Editing a helical minibinder against a cyclic nucleotide-binding protein

The starting design is a 90-residue helical minibinder that lays its first and third helices against the target, a cyclic nucleotide-binding domain-containing protein from Bdellovibrionales. The structures here are all models, and every statement about binding is a prediction drawn from them rather than a measurement.

Target sequence: MGSITKESFKAGEFIFFEGDIESHFYIIESGEVLIFTKDAQGGKMEIARFKSGGTFGEFSLLDTGTRSASAQAITDTKAMKISGEGYELMLADLPLWASSMLRSFSLRLKNMNTTLKEIKTNLKK

Starting design: NLEEKEKEMIEDLYIILIILMLFNFLYKRGLIKSKKEAEKIKKNIEKLQEKIEKYKKLAKIFGLSEEIELIEKFIEEQKKRYDNLIKKLQ

Predicted structure:
Amino acid sequence: MGSITKESFKAGEFIFFEGDIESHFYIIESGEVLIFTKDAQGGKMEIARFKSGGTFGEFSLLDTGTRSASAQAITDTKAMKISGEGYELMLADLPLWASSMLRSFSLRLKNMNTTLKEIKTNLKK
Amino acid sequence: NLEEKEKEMIEDLYIILIILMLFNFLYKRGLIKSKKEAEKIKKNIEKLQEKIEKYKKLAKIFGLSEEIELIEKFIEEQKKRYDNLIKKLQ
């Protein structure tokens, strides 16, 4: 019951902010979500946009439950919310190769996003 | 450029794995109770199969061919699971 719930967000609504301590993630059913971070001047730096079938918020499950980026609904959005407990149960049901691959890709994407943030910040100097 | 293409591919592969994790969980826990839901999931699995196919060449360049093969096998397993589930459901 608490593992998977449905949520709706209105266009423009902030879903979560970088630095928030949360352990759930989302799978988009409909709508569009912007993933962004702050540059050194506090400006918005777009990382990605996701539409139906996309996921977001899963990177916080990797380490500390801390959001590595902010998420904002660009249009009216419906999404499935997966709790941190639900994620752990789902991960435990996977064969080891699949859970290992998820972890590897998560780390790679997190590093790629950090590198992009550093490059954009340096270009503004 | 190649870095952007690599990132896009890894994002898509990661999303595919997350969706397959969900379908694996739903199947193993018996949480899909209607034929319509099972058919929706099967159509999604077919879309995942199409998506993974488009990355075969790029994955080879980045040394991810074994990963692609493992994911393809898992997609095929899920496809068989949901085909059987559709036959059982009303």
């Amino acid at each position: 019951m608490g593992s998977i719930t449905k949520e709706s967000f209105k266009a423009g609504e902030f879903i979560f902010f970088e630095g928030d301590i949360e352990s759930h993630f989302y799978i988009i059913e409909s709508g569009e979500v912007l993933i962004f971070t702050k540059d050194a001047q506090g400006g918005k730096m777009e990382i990605a946009r996701f539409k139906s079938g996309g996921t977001f918020g899963e990177f916080s499950l990797l380490d500390t439950g801390t959001r590595s980026a902010s998420a904002q609904a660009i249009t009216d959005t419906k999404a499935m919310k997966i709790s941190g407990e639900g994620y752990e149960l789902m991960l435990a049901d996977l064969p080891l190769w699949a859970s290992s691959m998820l972890r590897s890709f998560s780390l790679r994407l997190k590093n790629m996003n950090t590198t992009l943030k550093e490059i954009k910040t340096n270009l503004k100097k | 450029n190649l870095e952007e293409k690599e990132k896009e591919m890894i994002e898509d592969l990661y999303i595919i794995l997350i969706i397959l994790m969900l379908f694996n969980f739903l199947y193993k826990r018996g949480l899909i109770k209607s034929k319509k839901e099972a058919e929706k999931i099967k159509k999604n699995i077919e879309k995942l199969q199409e998506k993974i196919e488009k990355y075969k060449k790029l994955a080879k360049i980045f040394g991810l061919s074994e990963e692609i093969e493992l994911i393809e096998k898992f997609i095929e397993e899920q496809k068989k699971r949901y085909d059987n589930l559709i036959k059982k459901l009303q």

The binder's first helix supplies most of the interface. Its Ile10, Tyr14 and Leu17 lie along a target helix bearing Phe105 and Leu109, while its Ile18, Met21, Leu22 and Phe25 cover a largely hydrophobic patch around target Tyr87, Met90 and the neighbouring strands. From the third helix, binder Glu67, Leu70 and Phe74 meet the surface around target Trp97 and Met101. Each trial edits the binder and is compared with the parent, the best design so far.

Trial 1. What happens with Phe25Trp in the first helix and Leu70Val in the third? Result: Predicted binding is essentially unchanged, and the parent stays. The larger ring keeps target Met90 and trades Leu89 for Ser3, Ile4 and Asp93. The shorter valine holds target Trp97 but lets go of Met101.

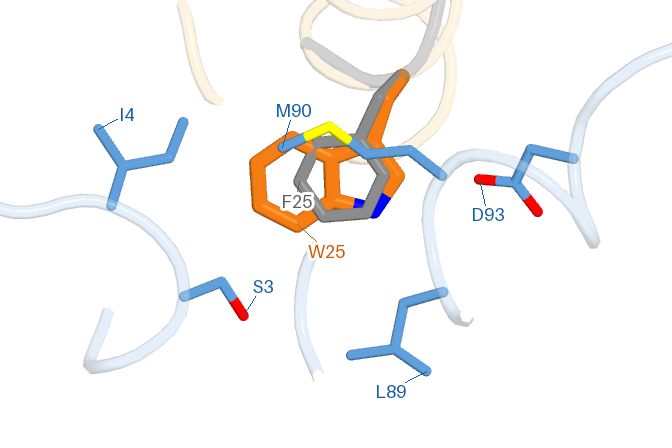
Phe25Trp beside target Ile4, Leu89, Met90 and Asp93, with the old side chain gray, the new one orange and target residues blue. Only one of the repeated predictions is pictured each time, with dashes for its possible hydrogen bonds; the discussion ignores those that don't recur across predictions.

Trial 2. How does the third helix respond to Glu67Ala and Phe74Lys? Result: The pair is predicted to weaken binding greatly and is dropped. The model cannot place this variant reliably. In the parent, binder Glu67 touches target Met101, and binder Phe74 rests against target Leu94, Pro95 and Trp97. A charged lysine plausibly suits that oily patch poorly, though either edit could contribute.

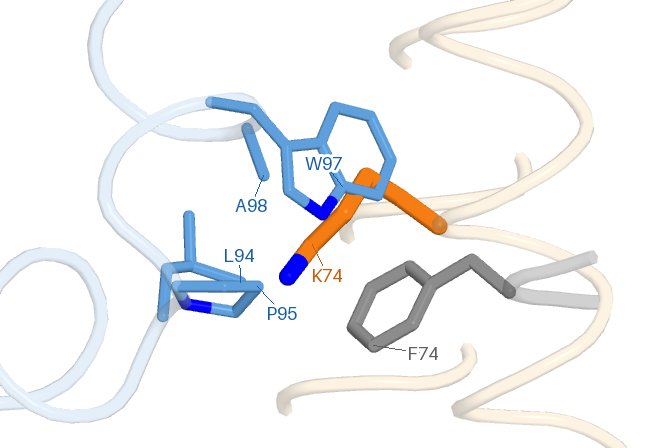
Phe74Lys, laid onto the parent's pose, near target Leu94, Pro95 and Trp97.

Trial 3. What about Glu67Asn alone? Result: The design is about as likely to bind, by the model, so the parent is retained. Asparagine touches target Met101 just as glutamate does, which suggests that this contact needs no negative charge.

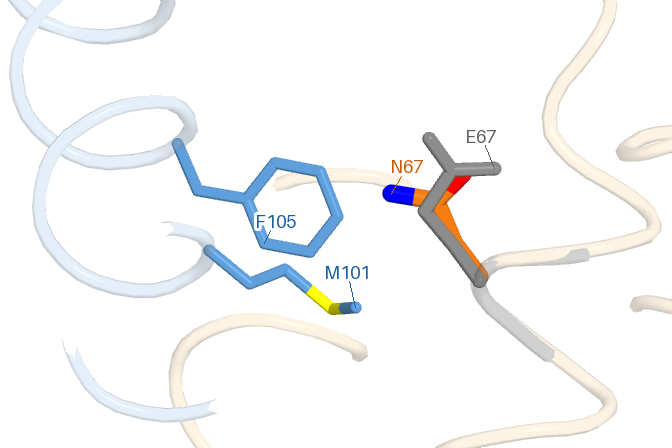
Glu67Asn with target Met101 and Phe105.

Trial 4. What follows from Tyr14Ile, Met21Leu and Leu22Tyr, all in the first helix? Result: Predicted binding holds about level, and none is kept. Binder Ile14 gives up target Glu58, Ser106 and Leu109 but finds Phe59 and Leu62. Binder Leu21 only grazes the pocket that methionine fills, while binder Tyr22 reaches target Met80 and hydrogen-bonds to Glu29. Gains and losses may cancel.

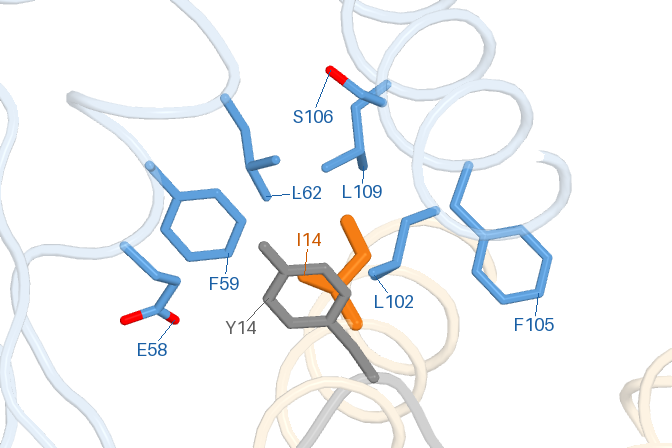
Tyr14Ile among target Glu58, Phe59, Leu62, Leu102, Phe105 and Leu109.

Trial 5. Suppose the edits are Phe25Ile and Glu67Phe? Result: The variant is far less likely to bind, by the model, and is discarded. Binder Ile25 keeps target Met90 but loses Leu89. Binder Phe67 still meets target Met101, although binder Leu70 no longer does. Losing the broad ring at 25 may matter, but these modest shifts do not fully explain so large a drop.

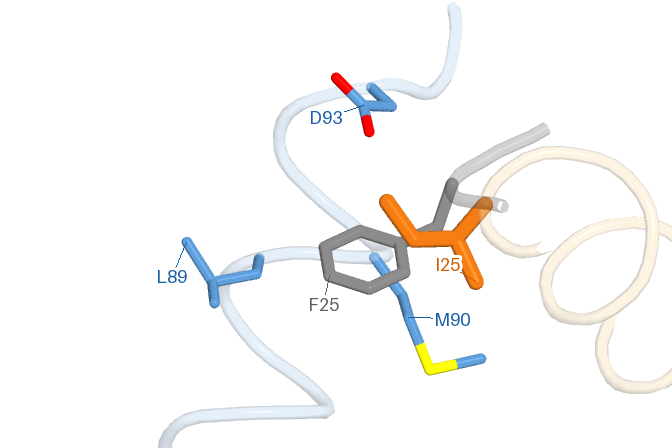
Phe25Ile with target Leu89, Met90 and Asp93.

Trial 6. How do Glu6Gly and Leu13Ile, early in the first helix, compare? Result: They leave predicted binding about where it is, and the parent stands. Glycine forfeits a salt bridge to target Arg108 and a contact with Met112, while isoleucine stays against target Phe105. That salt bridge appears dispensable here.

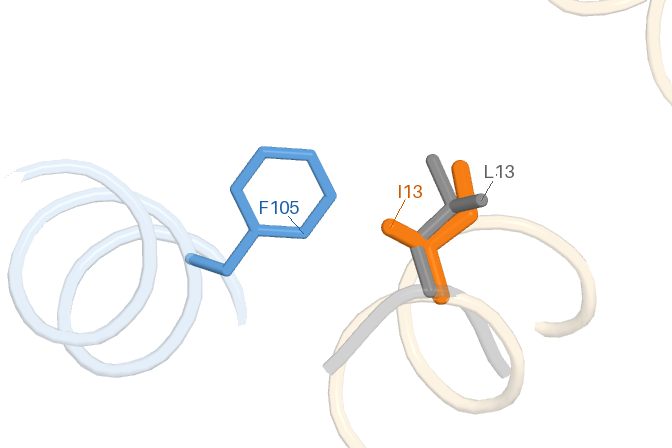
Leu13Ile next to target Phe105.

Trial 7. What do Met21Ile and Phe74Met do together? Result: They are predicted to weaken binding and are set aside. Binder Ile21 gains target Leu102 but loses Tyr87 and Leu91, perhaps because a short, branched chain cannot follow methionine into the pocket. Binder Met74 keeps target Trp97 but leaves Leu94 and Pro95. Either loss could be responsible.

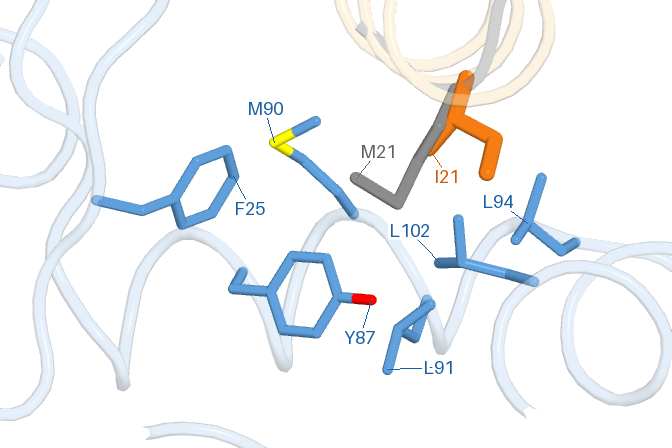
Met21Ile with target Tyr87, Met90, Leu91, Leu94 and Leu102.

Trial 8. What comes of Ile18Leu and Leu22Tyr, a helical turn apart? Result: The pair is predicted to strengthen binding, and this design becomes the parent. Binder Leu18 keeps target Phe25 and Leu102, exchanging Thr55 for Glu58 and Tyr87. Binder Tyr22 adds target Met80 to its contacts with Ile27 and Met90, and binder Ile19 now meets target Thr55. Fuller coverage of this patch may explain the gain, which belongs to the edits jointly.

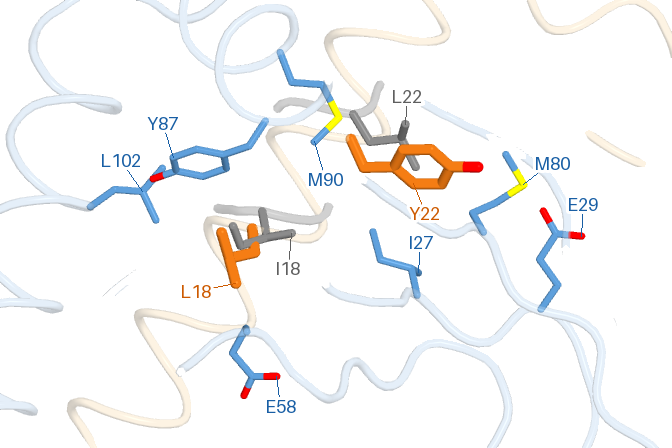
Ile18Leu and Leu22Tyr with target Ile27, Glu58, Met80, Tyr87, Met90 and Leu102.

Trial 9. How does this parent take Leu18Val and Glu67Arg? Result: The variant is less likely to bind, by the model, and is not adopted. The smaller valine picks up target Thr55 but falls short of Glu58, Tyr87 and Leu102. Arginine preserves the contacts with target Met101 and Phe105, yet brings its positive charge close to target Arg108. Underfilling and repulsion are both plausible causes.

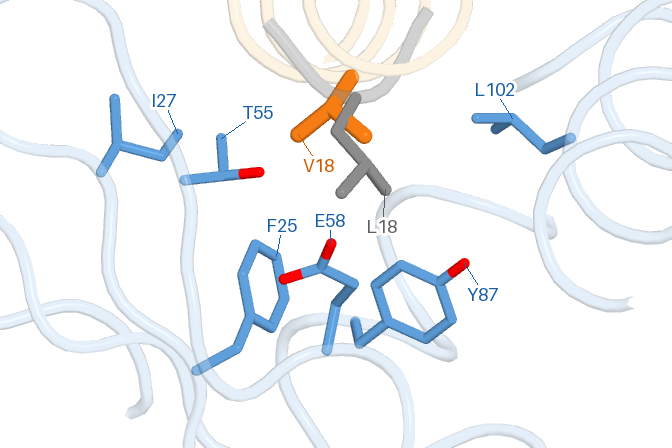
Leu18Val with target Phe25, Thr55, Glu58, Tyr87 and Leu102.

Trial 10. What does Leu70Met do by itself? Result: It makes no real difference to predicted binding, and the parent remains. Methionine lies against target Trp97 and Met101 as leucine does, so either hydrophobic chain seems to serve.

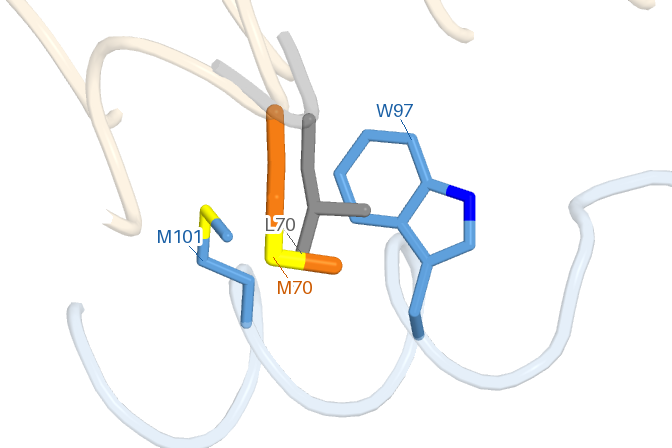
Leu70Met against target Trp97 and Met101.

Trial 11. What if the first helix carries Glu3Tyr, Asn24Leu and Phe25Ala? Result: The set is predicted to weaken binding sharply and is dropped. No dependable bound arrangement emerges, so only the parent's contacts can guide us. Binder Glu3 has no lasting partner there, but binder Asn24 hydrogen-bonds to the backbone of target Asp93, and binder Phe25 covers target Ile4, Leu89 and Met90. A leucine side chain cannot make that bond and alanine offers little surface, which may together undo this end of the interface.

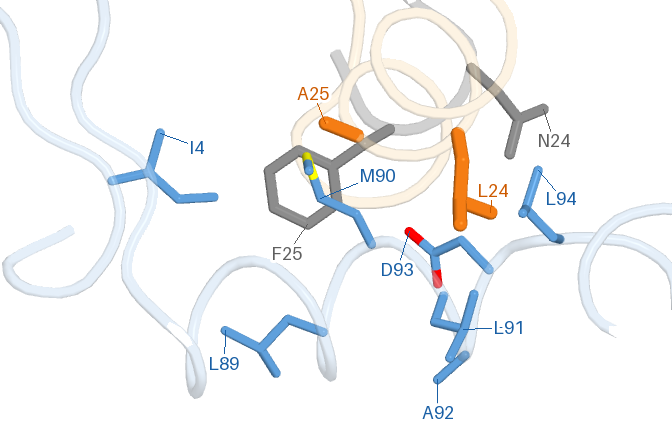
Asn24Leu and Phe25Ala, laid onto the parent's pose, near target Ile4, Leu89, Met90, Asp93 and Leu94.

Trial 12. What is the effect of adding a hydroxyl with Phe23Tyr? Result: This design is more likely to bind, by the model, and takes over as parent. The phenylalanine has no consistent target contact, and the tyrosine merely brushes target Gly53. Elsewhere, binder Ile15 gains target Phe59. The edit stands alone and so earns the credit, but the contacts offer little explanation.

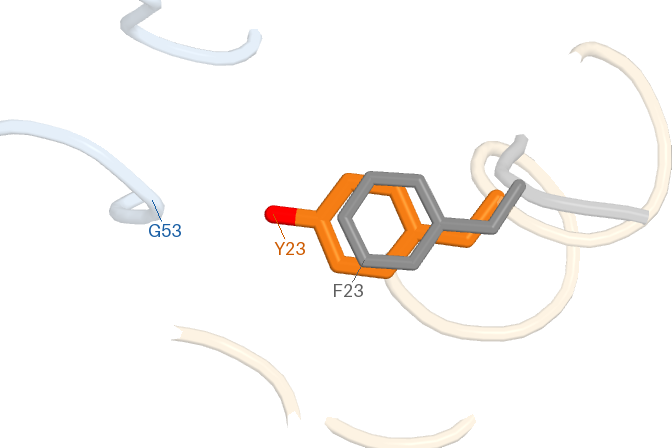
Phe23Tyr near target Gly53.

Trial 13. Where do Lys7Leu and Met21Trp lead? Result: They are predicted to weaken binding substantially, so the parent stays. Binder Leu7 keeps target Met112 and Leu116 but cannot hydrogen-bond to Asn113. Binder Trp21 loses target Tyr87 and Leu91, and nearby binder Asn24 loses its bond to the target Asp93 backbone. The bulky ring may fit the pocket poorly, though its effect is not isolated.

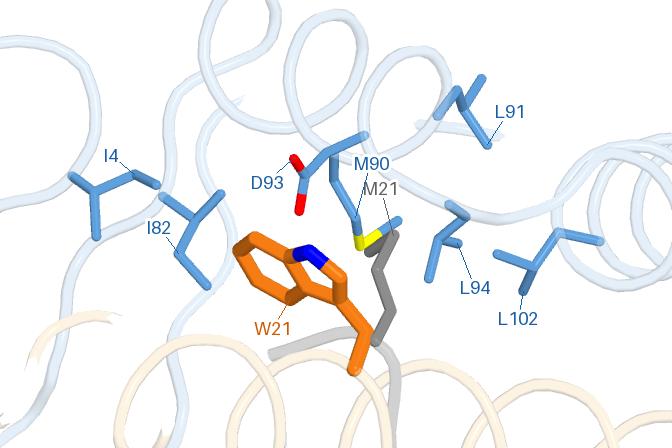
Met21Trp with target Met90, Leu91, Asp93, Leu94 and Leu102.

Trial 14. What happens when the third helix takes Leu64Met and Leu70Met? Result: Predicted binding is much the same, and neither is carried forward. Binder position 64 goes from skimming target Phe105 and Arg108 to resting on Phe105, while position 70 again keeps target Trp97 and Met101. The firmer contact brings no evident benefit.

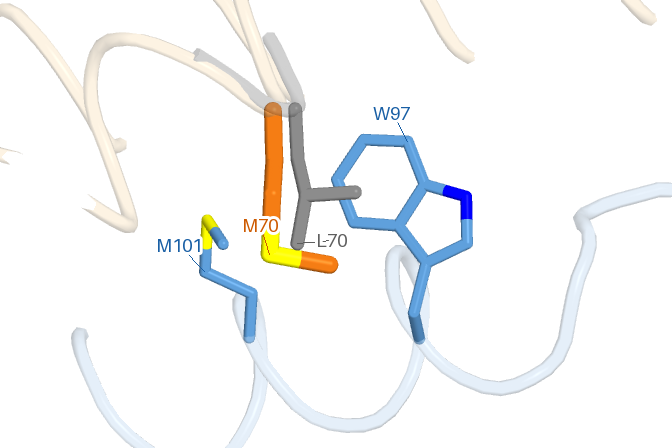
Leu70Met beside target Trp97 and Met101.

Trial 15. How does the middle of the first helix fare with Leu18Phe, Met21Asp and Tyr22Asp? Result: The variant is much less likely to bind, by the model, and is discarded. The binder shifts on the target. Its Phe18 leaves target Phe25 and Glu58 for Ile27 and Ile82, and its Asp21 loses target Tyr87 and Leu91. Binder Asp22 touches only target Ile4, giving up the tyrosine's hydrophobic partners and its hydrogen bond to target Glu29. Carboxylates probably pay heavily for shedding water against so oily a surface.

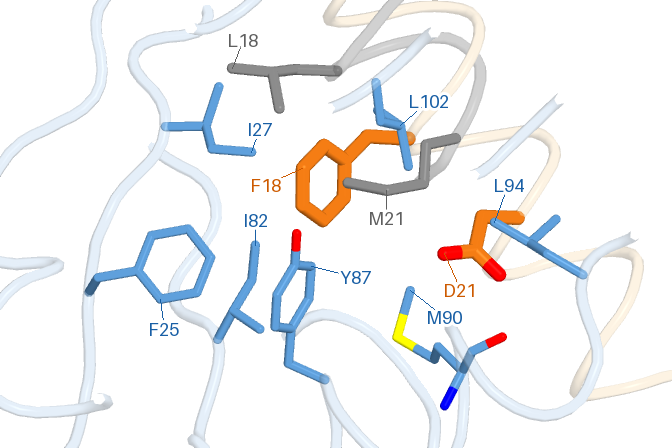
Leu18Phe and Met21Asp with target Phe25, Ile27, Ile82, Tyr87, Met90 and Leu94.

Trial 16. And Leu18Phe paired with Leu70Val? Result: This combination is predicted to weaken binding greatly and is not kept. Binder Phe18 gains target Ile27 and Thr55 but loses Glu58 and Leu102, and binder residues 11, 14 and 15 shed contacts with target Phe59, Leu62 and Glu58. Binder Val70 keeps its partners and is tolerated in trial 1, so the likelier cause is a ring too large for position 18.

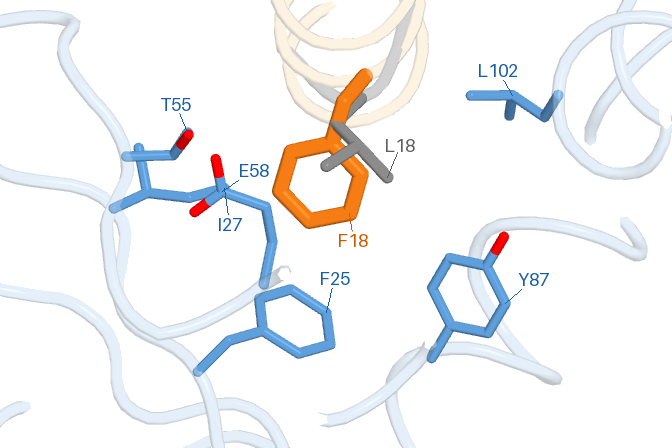
Leu18Phe among target Phe25, Ile27, Thr55, Glu58, Tyr87 and Leu102.

Trial 17. What changes with Leu13Phe and Tyr23Lys? Result: The design is less likely to bind, by the model, and the parent holds. Binder Phe13 meets target Phe105 as leucine does, while binder Lys23 loses the faint touch on target Gly53. Binder Glu11 and Ile15 both part from target Phe59, and binder Lys40 loses a hydrogen bond to the target Glu29 backbone. This fits an indirect role for Tyr23 without establishing one.

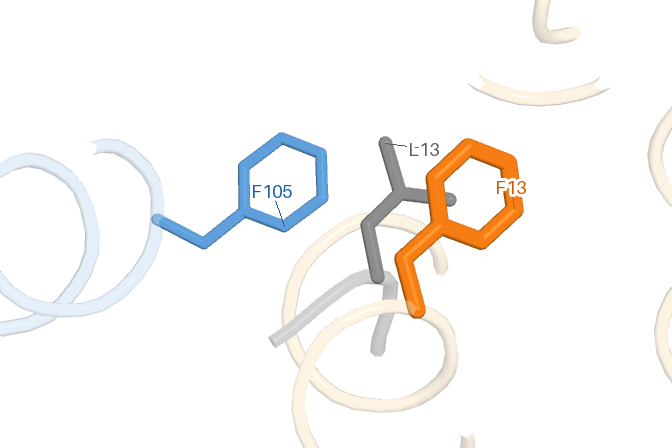
Leu13Phe beside target Phe105.

Trial 18. What do Glu3Leu, Tyr14Phe and Ile15Pro bring to the first helix? Result: Together they are predicted to strengthen binding, and all pass into the new parent. Where glutamate only skims target Leu116, binder Leu3 settles against Met112, Thr115 and Leu116. Binder Phe14 trades target Phe105 and Ser106 for Glu58 and Phe59. Binder Pro15 has only a light hold on isoleucine's former partners, target Thr55, Glu58 and Phe59. Proline usually strains a helix, so the added hydrophobic contact at position 3 is a tempting explanation, but no edit is isolated.

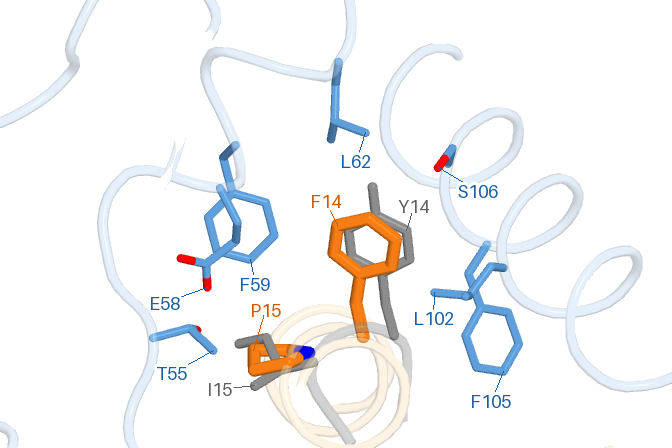
Tyr14Phe and Ile15Pro with target Thr55, Glu58, Phe59, Leu62, Phe105 and Ser106.

Trial 19. What is the outcome of Met21His and Leu64Ala? Result: The pair is predicted to weaken binding severely and is dropped. Binder His21 keeps target Leu94 and Leu102 and adds Ala98, but loses Tyr87, Met90 and Leu91. Alanine at 64 gives up only a glancing contact with target Arg108, so a polar ring in the hydrophobic pocket is the stronger suspect.

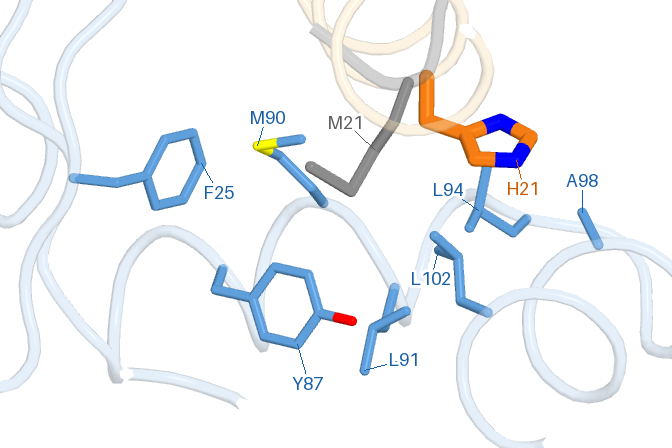
Met21His with target Tyr87, Met90, Leu91, Leu94, Ala98 and Leu102.

The best design overall comes from trial 18 and carries Glu3Leu, Tyr14Phe, Ile15Pro, Ile18Leu, Leu22Tyr and Phe23Tyr. By the model, it is far more likely to bind than the start, and its interface is predicted with confidence.

Final design: NLLEKEKEMIEDLFPILLILMYYNFLYKRGLIKSKKEAEKIKKNIEKLQEKIEKYKKLAKIFGLSEEIELIEKFIEEQKKRYDNLIKKLQ

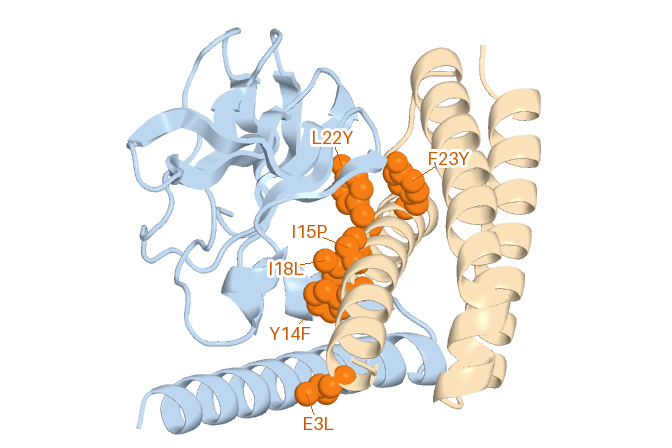
The whole final complex, with the target pale blue, the binder pale orange and the side chains that differ from the start as orange spheres.

What, then, does this target want? The predictions favor a long hydrophobic stripe on the binder's first helix. Its Leu3, Ile10, Phe14 and Leu17 follow the target helix from Leu116 back to Met101. At the centre they favor leucine at binder position 18, rather than valine or phenylalanine, and a flexible methionine at 21 reaching target Tyr87 and Leu91. Leucine at 21 is tolerated in one combination, but every variant with isoleucine, tryptophan, aspartate or histidine there is predicted to bind less well. Tyrosine is favored at binder positions 22 and 23, and an aromatic ring at 25 over target Met90.

On the third helix, the predictions favor keeping Phe74 against target Leu94, Pro95 and Trp97, while position 70 accepts several aliphatic chains and 67 accepts glutamate or asparagine. Around the rim, the favored designs retain hydrogen bonds from binder Lys7 to target Asn113 and from binder Asn24 to the target Asp93 backbone. Although the evidence comes mostly from combined edits, the predictions argue against charge on the hydrophobic patches, positive charge near target Arg108, and side chains that underfill or crowd binder positions 18 and 21.